# Side-chain edits in a minibinder against a Lamiales S-protein homolog

A phenylalanine lies in the middle of the binding site on this S-protein homolog from Lamiales. It sits on a strand, among histidines, tyrosines and aliphatic side chains, and the neighboring loops supply charged residues. The binder is a 79-residue minibinder. All structures and outcomes here are computed rather than measured, with each change in binding reflecting a prediction of the variant's interface.

Target sequence: MTYDYTIHVLNKLPQNNKLRLHCASGDDDLGTHTIDVGYDFHWHFCDGWTGRTLFFCHLYWGSKQIAFYVFRSKWAYRCWLDCYWEARSDGIYFSGKNPPGALEKKYDWHT

Starting binder sequence: VPASARRRFSRAQIDAALDRLPESEREKVAAGLYAYLLEKDNPEDEIDVSAFANGGRSGSGDQLFSERTVRELLAVLNA

In silico complex, binder last:
């Protein structure tokens, strides 16, 4: 059984703070983007019948950065079809629900 | 059989090799390395480059980079 997923990376920083991001997998490179507060950078993919999809993102905000897995087939059960990642001033937050509800902090920024 | 010279390198060796990759691959390989280390939660002194490229020790089939990128990285590290 295969599912279609949408991964969202949202800029939820304080106003006037841009977020730079680069997301990729072994087969896809989504390029580098600079997004404004409130923007929802997202993409759609099918996690094929082999179940071997892995996406990672590198986020930058000023002197802070972090690179982390945003989707992995091994834990796709955490997402109901949408995986939401939010970049906030105090870290990176996640929800796998639609609607997302309350998000949970997963990572701190690195300097 | 000299198996010890092929695939395992320190984090510092991999970081130094990044500067010798094509510019278009440099940031992506660095990001993949940092994501891999964050996921492990208990990093080793040396990294198996093929395991890193596949997203972990048990990540068979999960691929962070193309085969070409992996070959380029290994070529630079073994130069």
């Amino acid at each position: 059984m295969t599912y279609d997923y949408t991964i969202h990376v949202l800029n939820k920083l304080p106003q006037n703070n841009k977020l730079r991001l680069h997301c990729a997998s072994g087969d896809d490179d989504l390029g580098t983007h600079t997004i404004d507060v409130g923007y929802d950078f997202h993409w759609h993919f099918c996690d094929g019948w082999t179940g071997r999809t892995l996406f990672f993102c590198h986020l930058y905000w000023g002197s802070k950065q972090i690179a982390f897995y945003v989707f992995r087939s091994k834990w796709a059960y955490r997402c109901w079809l949408d995986c939401y990642w939010e970049a906030r001033s105090d870290g990176i937050y996640f929800s796998g629900k639609n609607p997302p509800g309350a998000l949970e902090k997963k990572y701190d920024w690195h300097t | 059989v000299p198996a010890s010279a092929r695939r395992r390198f320190s984090r510092a060796q991999i970081d130094a090799a990044l500067d010798r990759l094509p510019e278009s691959e440099r940031e992506k390989v660095a990001a993949g390395l940092y994501a891999y280390l964050l996921e492990k939660d208990n990093p080793e002194d040396e990294i198996d480059v093929s395991a890193f490229a596949n997203g972990g020790r048990s990540g068979s089939g999960d691929q962070l980079f193309s085969e070409r990128t992996v070959r380029e990285l290994l070529a630079v590290l073994n130069a």

In the starting model, helix 2 of the binder lies across the target's strands, presenting Lys28, Ala31, Ala35, Leu38 and Glu39. A binder loop forms a second contact region: its Leu64 rests against target Leu54 and Phe56, and its Gln63 makes a backbone hydrogen bond with target Gly26. Each trial makes one edit to the running best, which is initially the starting design.

## Helix 2 and the loop beside target Gly26

The first trial, Ala31→Asn, gives a variant predicted to bind the target worse, and it is dropped. Binder Ala31, in helix 2, sets its methyl group against target Phe56 and His58. With asparagine there, the binder cannot be placed reliably on the target. A plausible reading is that the helix approaches these rings too closely to admit a larger side chain.

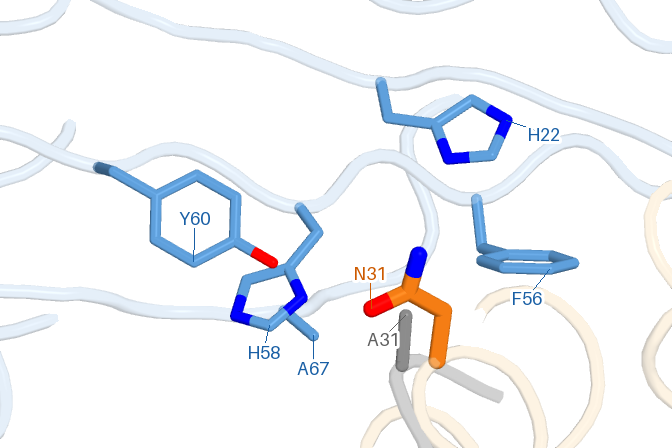
Ala31→Asn overlaid on the earlier pose near target Phe56 and His58, with the old side chain in gray, the new one in orange and target residues in blue. In every panel, a dashed line is a polar contact in that particular model; a bond that most other predictions lack is treated as absent in the text.

Ala31→Leu yields a binder that is expected to grip the target less firmly than the running best. The alanine's fit against target Phe56 and His58 again gives way to an uncertain binding arrangement. Leucine is nonpolar and ordinarily a good partner for aromatic rings, so the shared result with asparagine points to size more than polarity. Ala31 stays.

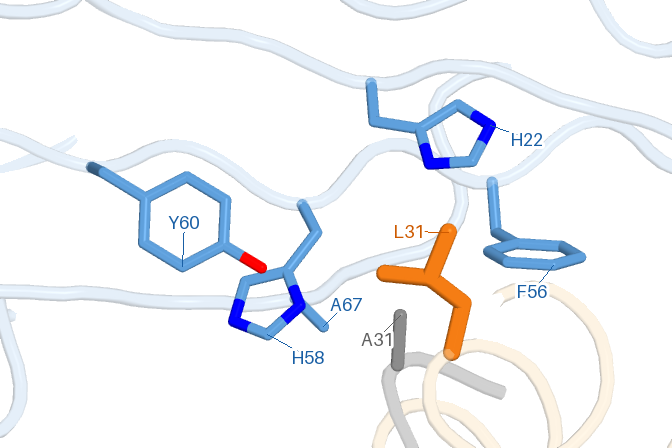
Ala31→Leu beside target His22, Phe56, His58, Tyr60 and Ala67.

Should the binder carry Asp62→Gln, its predicted affinity holds about steady. Asp62, in the binder's loop, only grazes target Arg52, and the glutamine makes similarly faint contact with target Gly26 and Asp27. Removing the charge appears to trade one marginal contact for another, and the edit is not carried forward.

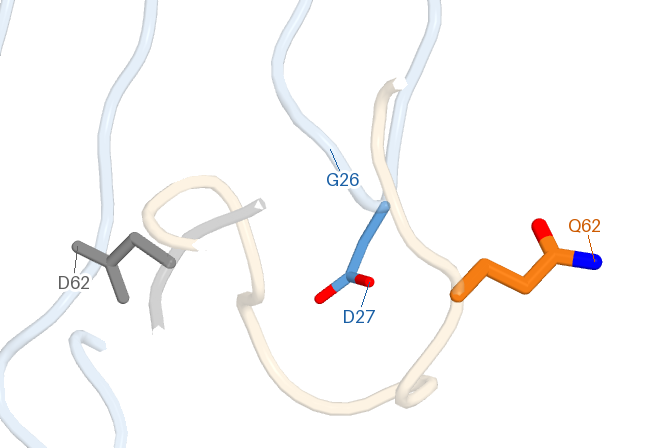
Asp62→Gln near target Gly26 and Asp27, with the old binder overlaid on the new pose.

The calculations indicate that Glu39→Arg disfavors complex formation. Binder Glu39, further along helix 2, lies against target Tyr69, whereas the arginine variant has no well-defined position on the target. The edit reverses a charge in the vicinity of target Arg72, so repulsion may contribute, as may the longer side chain. The starting design remains the running best.

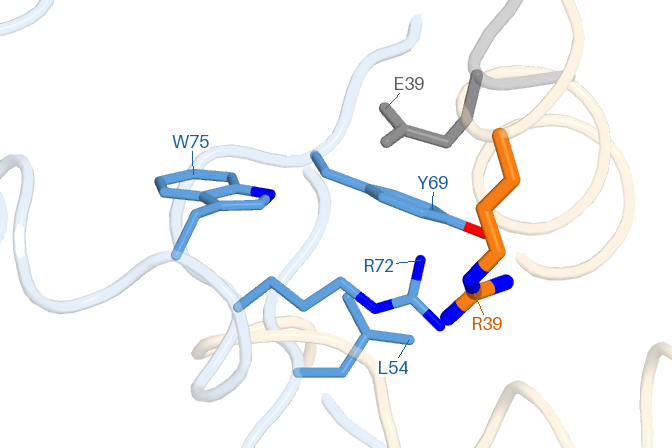
Glu39→Arg overlaid on the earlier pose, with target Leu54, Tyr69, Arg72 and Trp75.

The complex bearing Phe65→Leu is predicted to be much tighter, and this variant becomes the running best. Both side chains at this binder loop position merely brush target Gly26. The new contacts appear in helix 2, where binder Glu27 now rests against target His22 and His58 and forms a hydrogen bond with His58. The smaller leucine may let the loop and helix settle more favorably, although the contacts at position 65 do not themselves explain the gain.

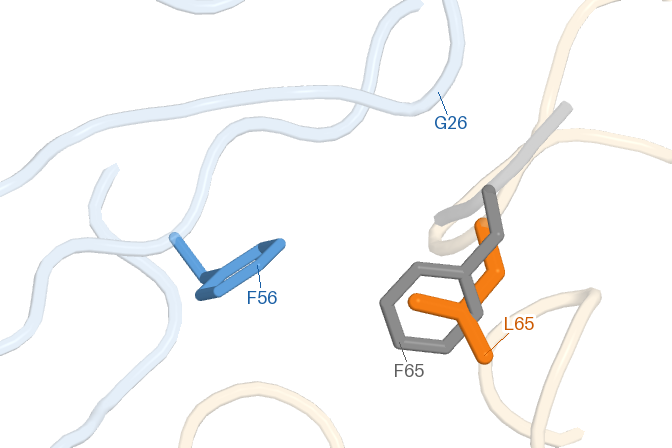
Phe65→Leu with target Gly26 and Phe56.

## The aromatic face and its charged margins

On the Leu65 background, the Glu39→Arg substitution sharply reduces predicted affinity. In this running best, binder Glu39 both leans on target Tyr69 and forms a hydrogen bond with target Tyr107. Arginine again leaves the binder's placement unresolved. Its guanidinium group cannot accept a hydrogen bond as a carboxylate does, and it brings positive charge toward target Arg72 and Arg78. The glutamate is kept.

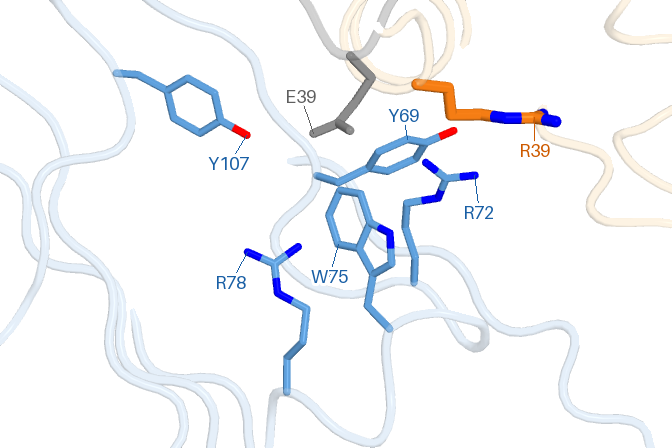
Glu39→Arg among target Tyr69, Arg72, Trp75, Arg78 and Tyr107.

The Glu39→Asn variant is predicted to bind far worse and is discarded. No dependable model of the complex emerges to replace the one in which glutamate meets target Tyr69 and Tyr107. Asparagine is neutral and shorter, so repulsion alone cannot account for the results at this position. Taken together, the two replacements suggest that glutamate's reach, its negative charge or both are useful here.

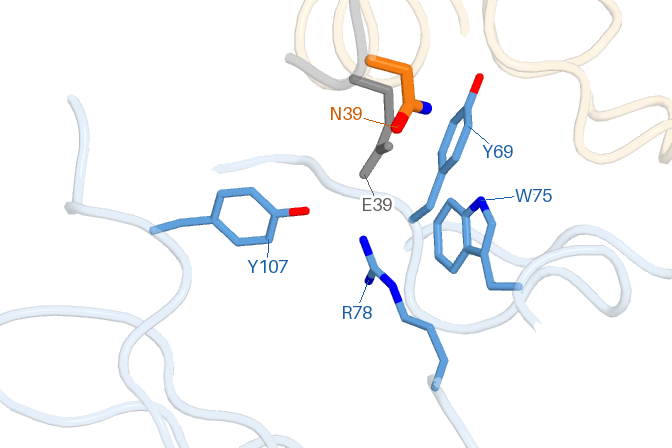
Glu39→Asn overlaid on the earlier pose, with target Tyr69, Trp75, Arg78 and Tyr107.

Gly61→Leu yields a binder whose modelled grip is far weaker than that of the running best, and it is set aside. Binder Gly61 has only slight contact with target Arg52, yet with leucine the whole docking arrangement becomes uncertain. Glycine permits backbone angles that other residues disfavor and takes up little room. Either property could help the loop bring Gln63 and Leu64 to the target.

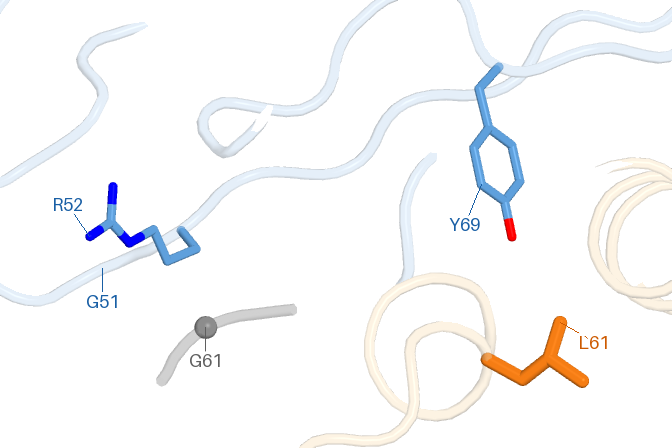
Gly61→Leu overlaid on the earlier pose near target Gly51, Arg52 and Tyr69.

Should the binder carry Leu65→Pro, its affinity is expected to fall steeply. Binder Leu65 just reaches target Gly26, and the proline variant does not settle convincingly on the target. Proline restricts the backbone and removes an amide hydrogen, which could distort the loop immediately after the contact residues Gln63 and Leu64. Leu65 is retained.

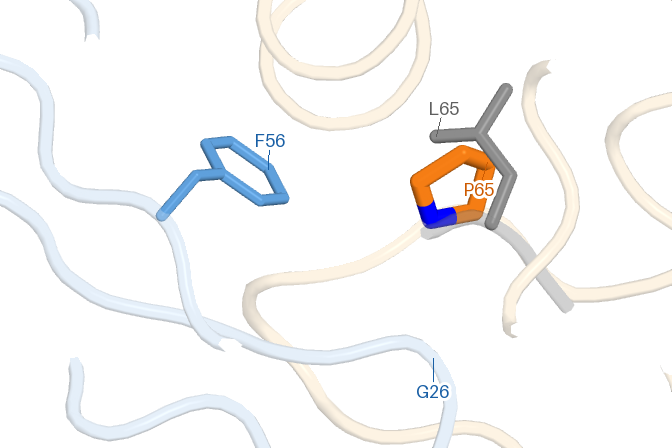
Leu65→Pro overlaid on the earlier pose, with target Gly26 and Phe56.

According to the calculations, Lys28→Glu strongly disfavors complex formation. Binder Lys28, in helix 2, lies along target His22 and Phe56 and forms a salt bridge with target Asp29. Lysine suits such a spot because its hydrocarbon stem can cover rings while its charged tip meets an acid. The glutamate variant has no trustworthy bound structure, plausibly because it shortens the stem and sets one negative charge against another. Lys28 stays.

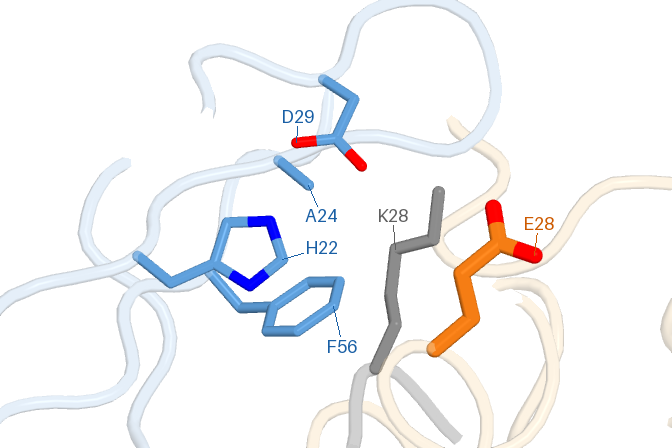
Lys28→Glu overlaid on the earlier pose, with target His22, Ala24, Asp29 and Phe56.

The complex bearing Leu64→Asn is predicted to be much looser than with the running best. From the loop, binder Leu64 nestles among target Leu54, Phe56 and Tyr69. Asparagine still meets Phe56 and makes a hydrogen bond with Tyr69, but it loses Leu54. Elsewhere, binder Glu39 gains a salt bridge with target Arg72. These polar additions apparently do not repay the loss of a nonpolar side chain in a hydrophobic patch, and the edit is not adopted.

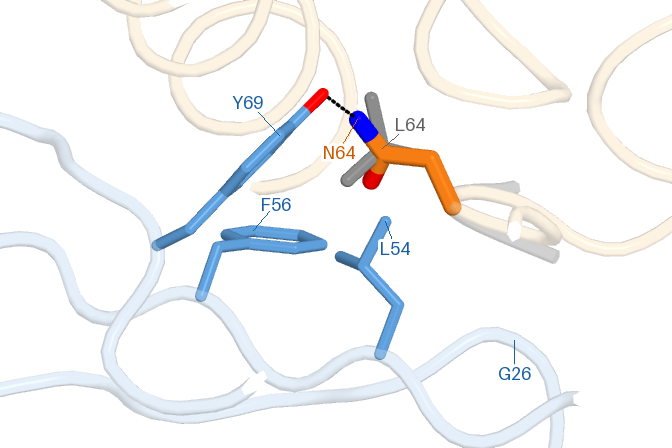
Leu64→Asn with target Gly26, Leu54, Phe56 and Tyr69.

The Ser66→Leu substitution greatly reduces computed affinity and is not kept. Binder Ser66 sits in the loop, in marginal contact with target Gly26, and the leucine variant cannot be positioned with confidence. So faint a contact does not explain the loss. The serine's small size or its hydroxyl may help to maintain the local backbone shape.

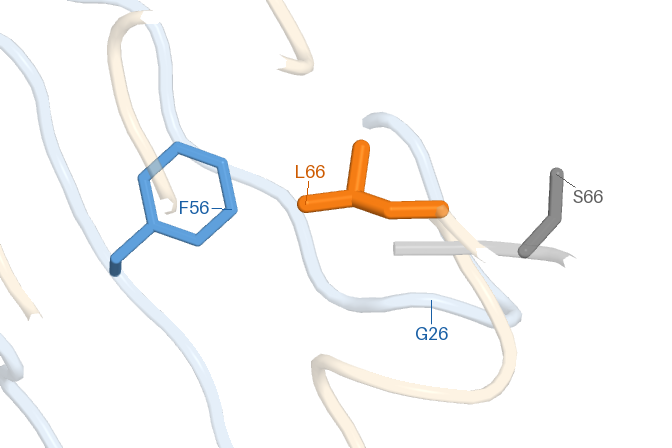
Ser66→Leu overlaid on the earlier pose near target Gly26 and Phe56.

The Ala31→Tyr variant is dropped, with binding predicted to be far worse. Binder Ala31 still fits against target Phe56 and His58 in the running best, while the tyrosine variant has no reliable binding mode. An aromatic ring might stack with these neighbors if there were room. Instead, amide, aliphatic and aromatic replacements all fare worse than alanine, which supports the inference that space is limiting.

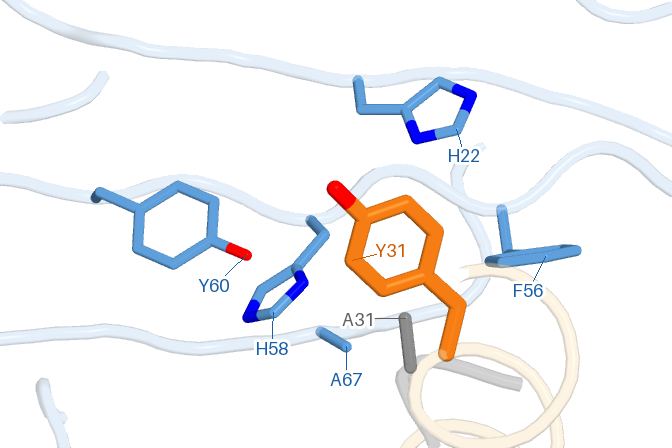
Ala31→Tyr overlaid on the earlier pose, with target His22, Phe56, His58, Tyr60 and Ala67.

## The scaffold and rim of the interface

Asp15→Leu yields a binder predicted to grip the target more firmly, and it becomes the running best. Position 15 lies in binder helix 1, and neither residue makes lasting contact with the target. Elsewhere, binder Gln63 gains contact with target Gly26, binder Glu27 no longer rests against target His22, and the backbone hydrogen bond between binder Gly55 and target Arg72 disappears. These mixed changes do not clearly explain the improvement. Leucine favors helices more than aspartate does, so an indirect effect through the binder's fold is possible.

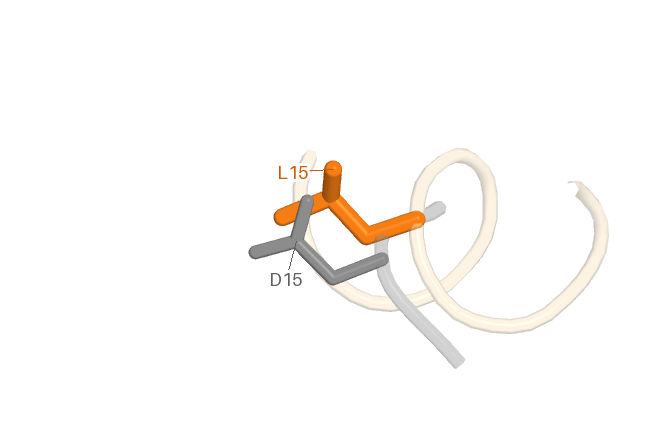
Asp15→Leu, with no target residue close enough to be drawn.

Should the binder carry Leu37→Val, its predicted affinity drops markedly. Neither side chain at this helix 2 position engages the target consistently, so direct contacts offer no explanation. Valine is shorter, branched at its β-carbon and less suited to helices. It may weaken the support for the adjacent binder residues Leu38 and Glu39, which do reach the target. Leu37 is kept.

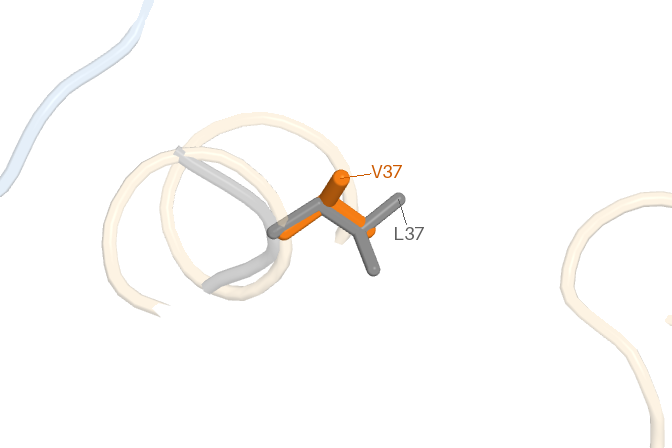
Leu37→Val, with no target residue near enough to appear.

The calculations indicate that Ala5→Glu is roughly neutral toward complex formation. This loop position near the binder's N-terminus has no persistent target contact before or after the edit. The added charge probably faces solvent, and the running best is unchanged.

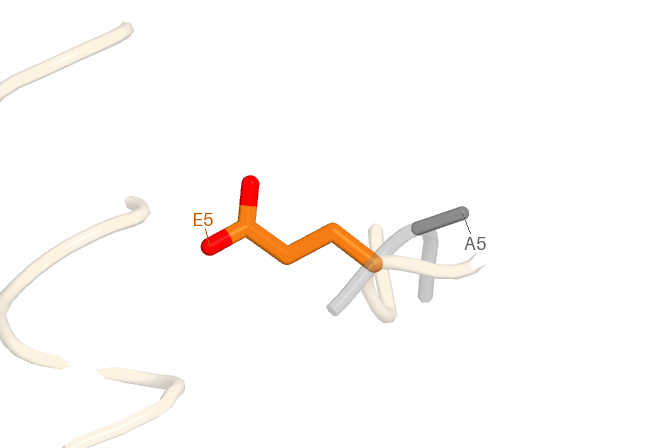
Ala5→Glu, with no target residue within drawing range.

The complex bearing Leu65→Ile is predicted to be far looser, and the edit is not adopted. Binder Leu65 only skims target Gly26, but its isomer leaves the binder without a credible placement. Because the two residues are similar in size and hydrophobicity, shape is the likely difference: isoleucine branches next to the backbone. Leucine outperforms phenylalanine, proline and isoleucine here, which suggests a specific steric requirement within the loop.

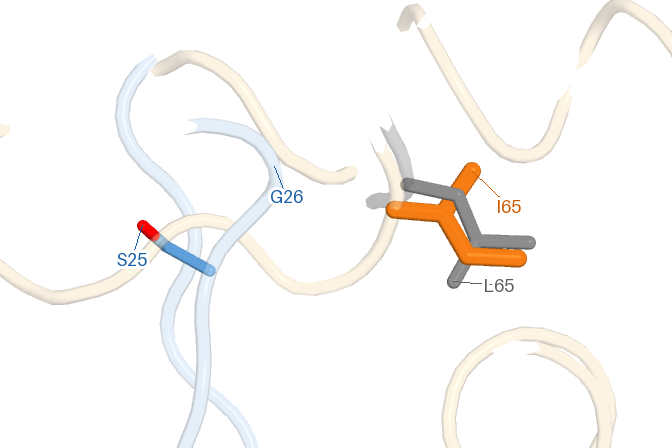
Leu65→Ile overlaid on the earlier pose near target Ser25 and Gly26.

## The resulting interface

The best design overall carries Asp15→Leu + Phe65→Leu. It is predicted to bind far better than the starting design, and its interface is modelled with confidence.

Final binder sequence: VPASARRRFSRAQILAALDRLPESEREKVAAGLYAYLLEKDNPEDEIDVSAFANGGRSGSGDQLLSERTVRELLAVLNA

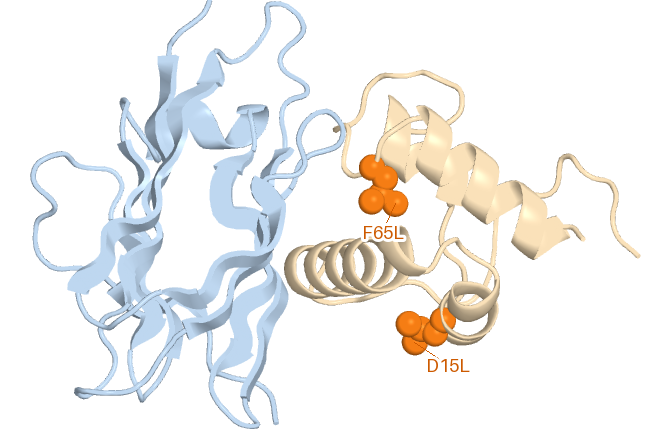
The whole final complex, with the target in pale blue, the binder in pale orange and the side chains changed by Asp15→Leu + Phe65→Leu as orange spheres.

The predictions favor a helix that lies close against the strands around target Phe56. The binder needs a small side chain at position 31, a long positive one at 28 to pair with target Asp29, and glutamate at 39 beside target Tyr69. Other helix 2 contacts appear in the final model but are not tested by edits: Glu27 forms hydrogen bonds with target His22, His58 and Tyr60, Ala35 lies against target Phe56 and Ala67 through Tyr69, and Leu38 meets target Ile66, Phe68 and Tyr107.

In the binder's loop, the predictions favor a hydrophobic residue at 64 to cover target Leu54, Phe56 and Tyr69, together with Gly61, Leu65 and Ser66. In the final model, this loop also makes backbone hydrogen bonds from Gln63 to target Gly26 and Arg52, and a salt bridge from Asp62 to target Arg72. Away from the target, leucine is preferred at 15 and 37. The edits to avoid, on these predictions, are added bulk at 31, 61 or 66, charge reversal at 28, arginine or asparagine at 39, a polar residue at 64, proline at 65, and β-branching at 37 or 65.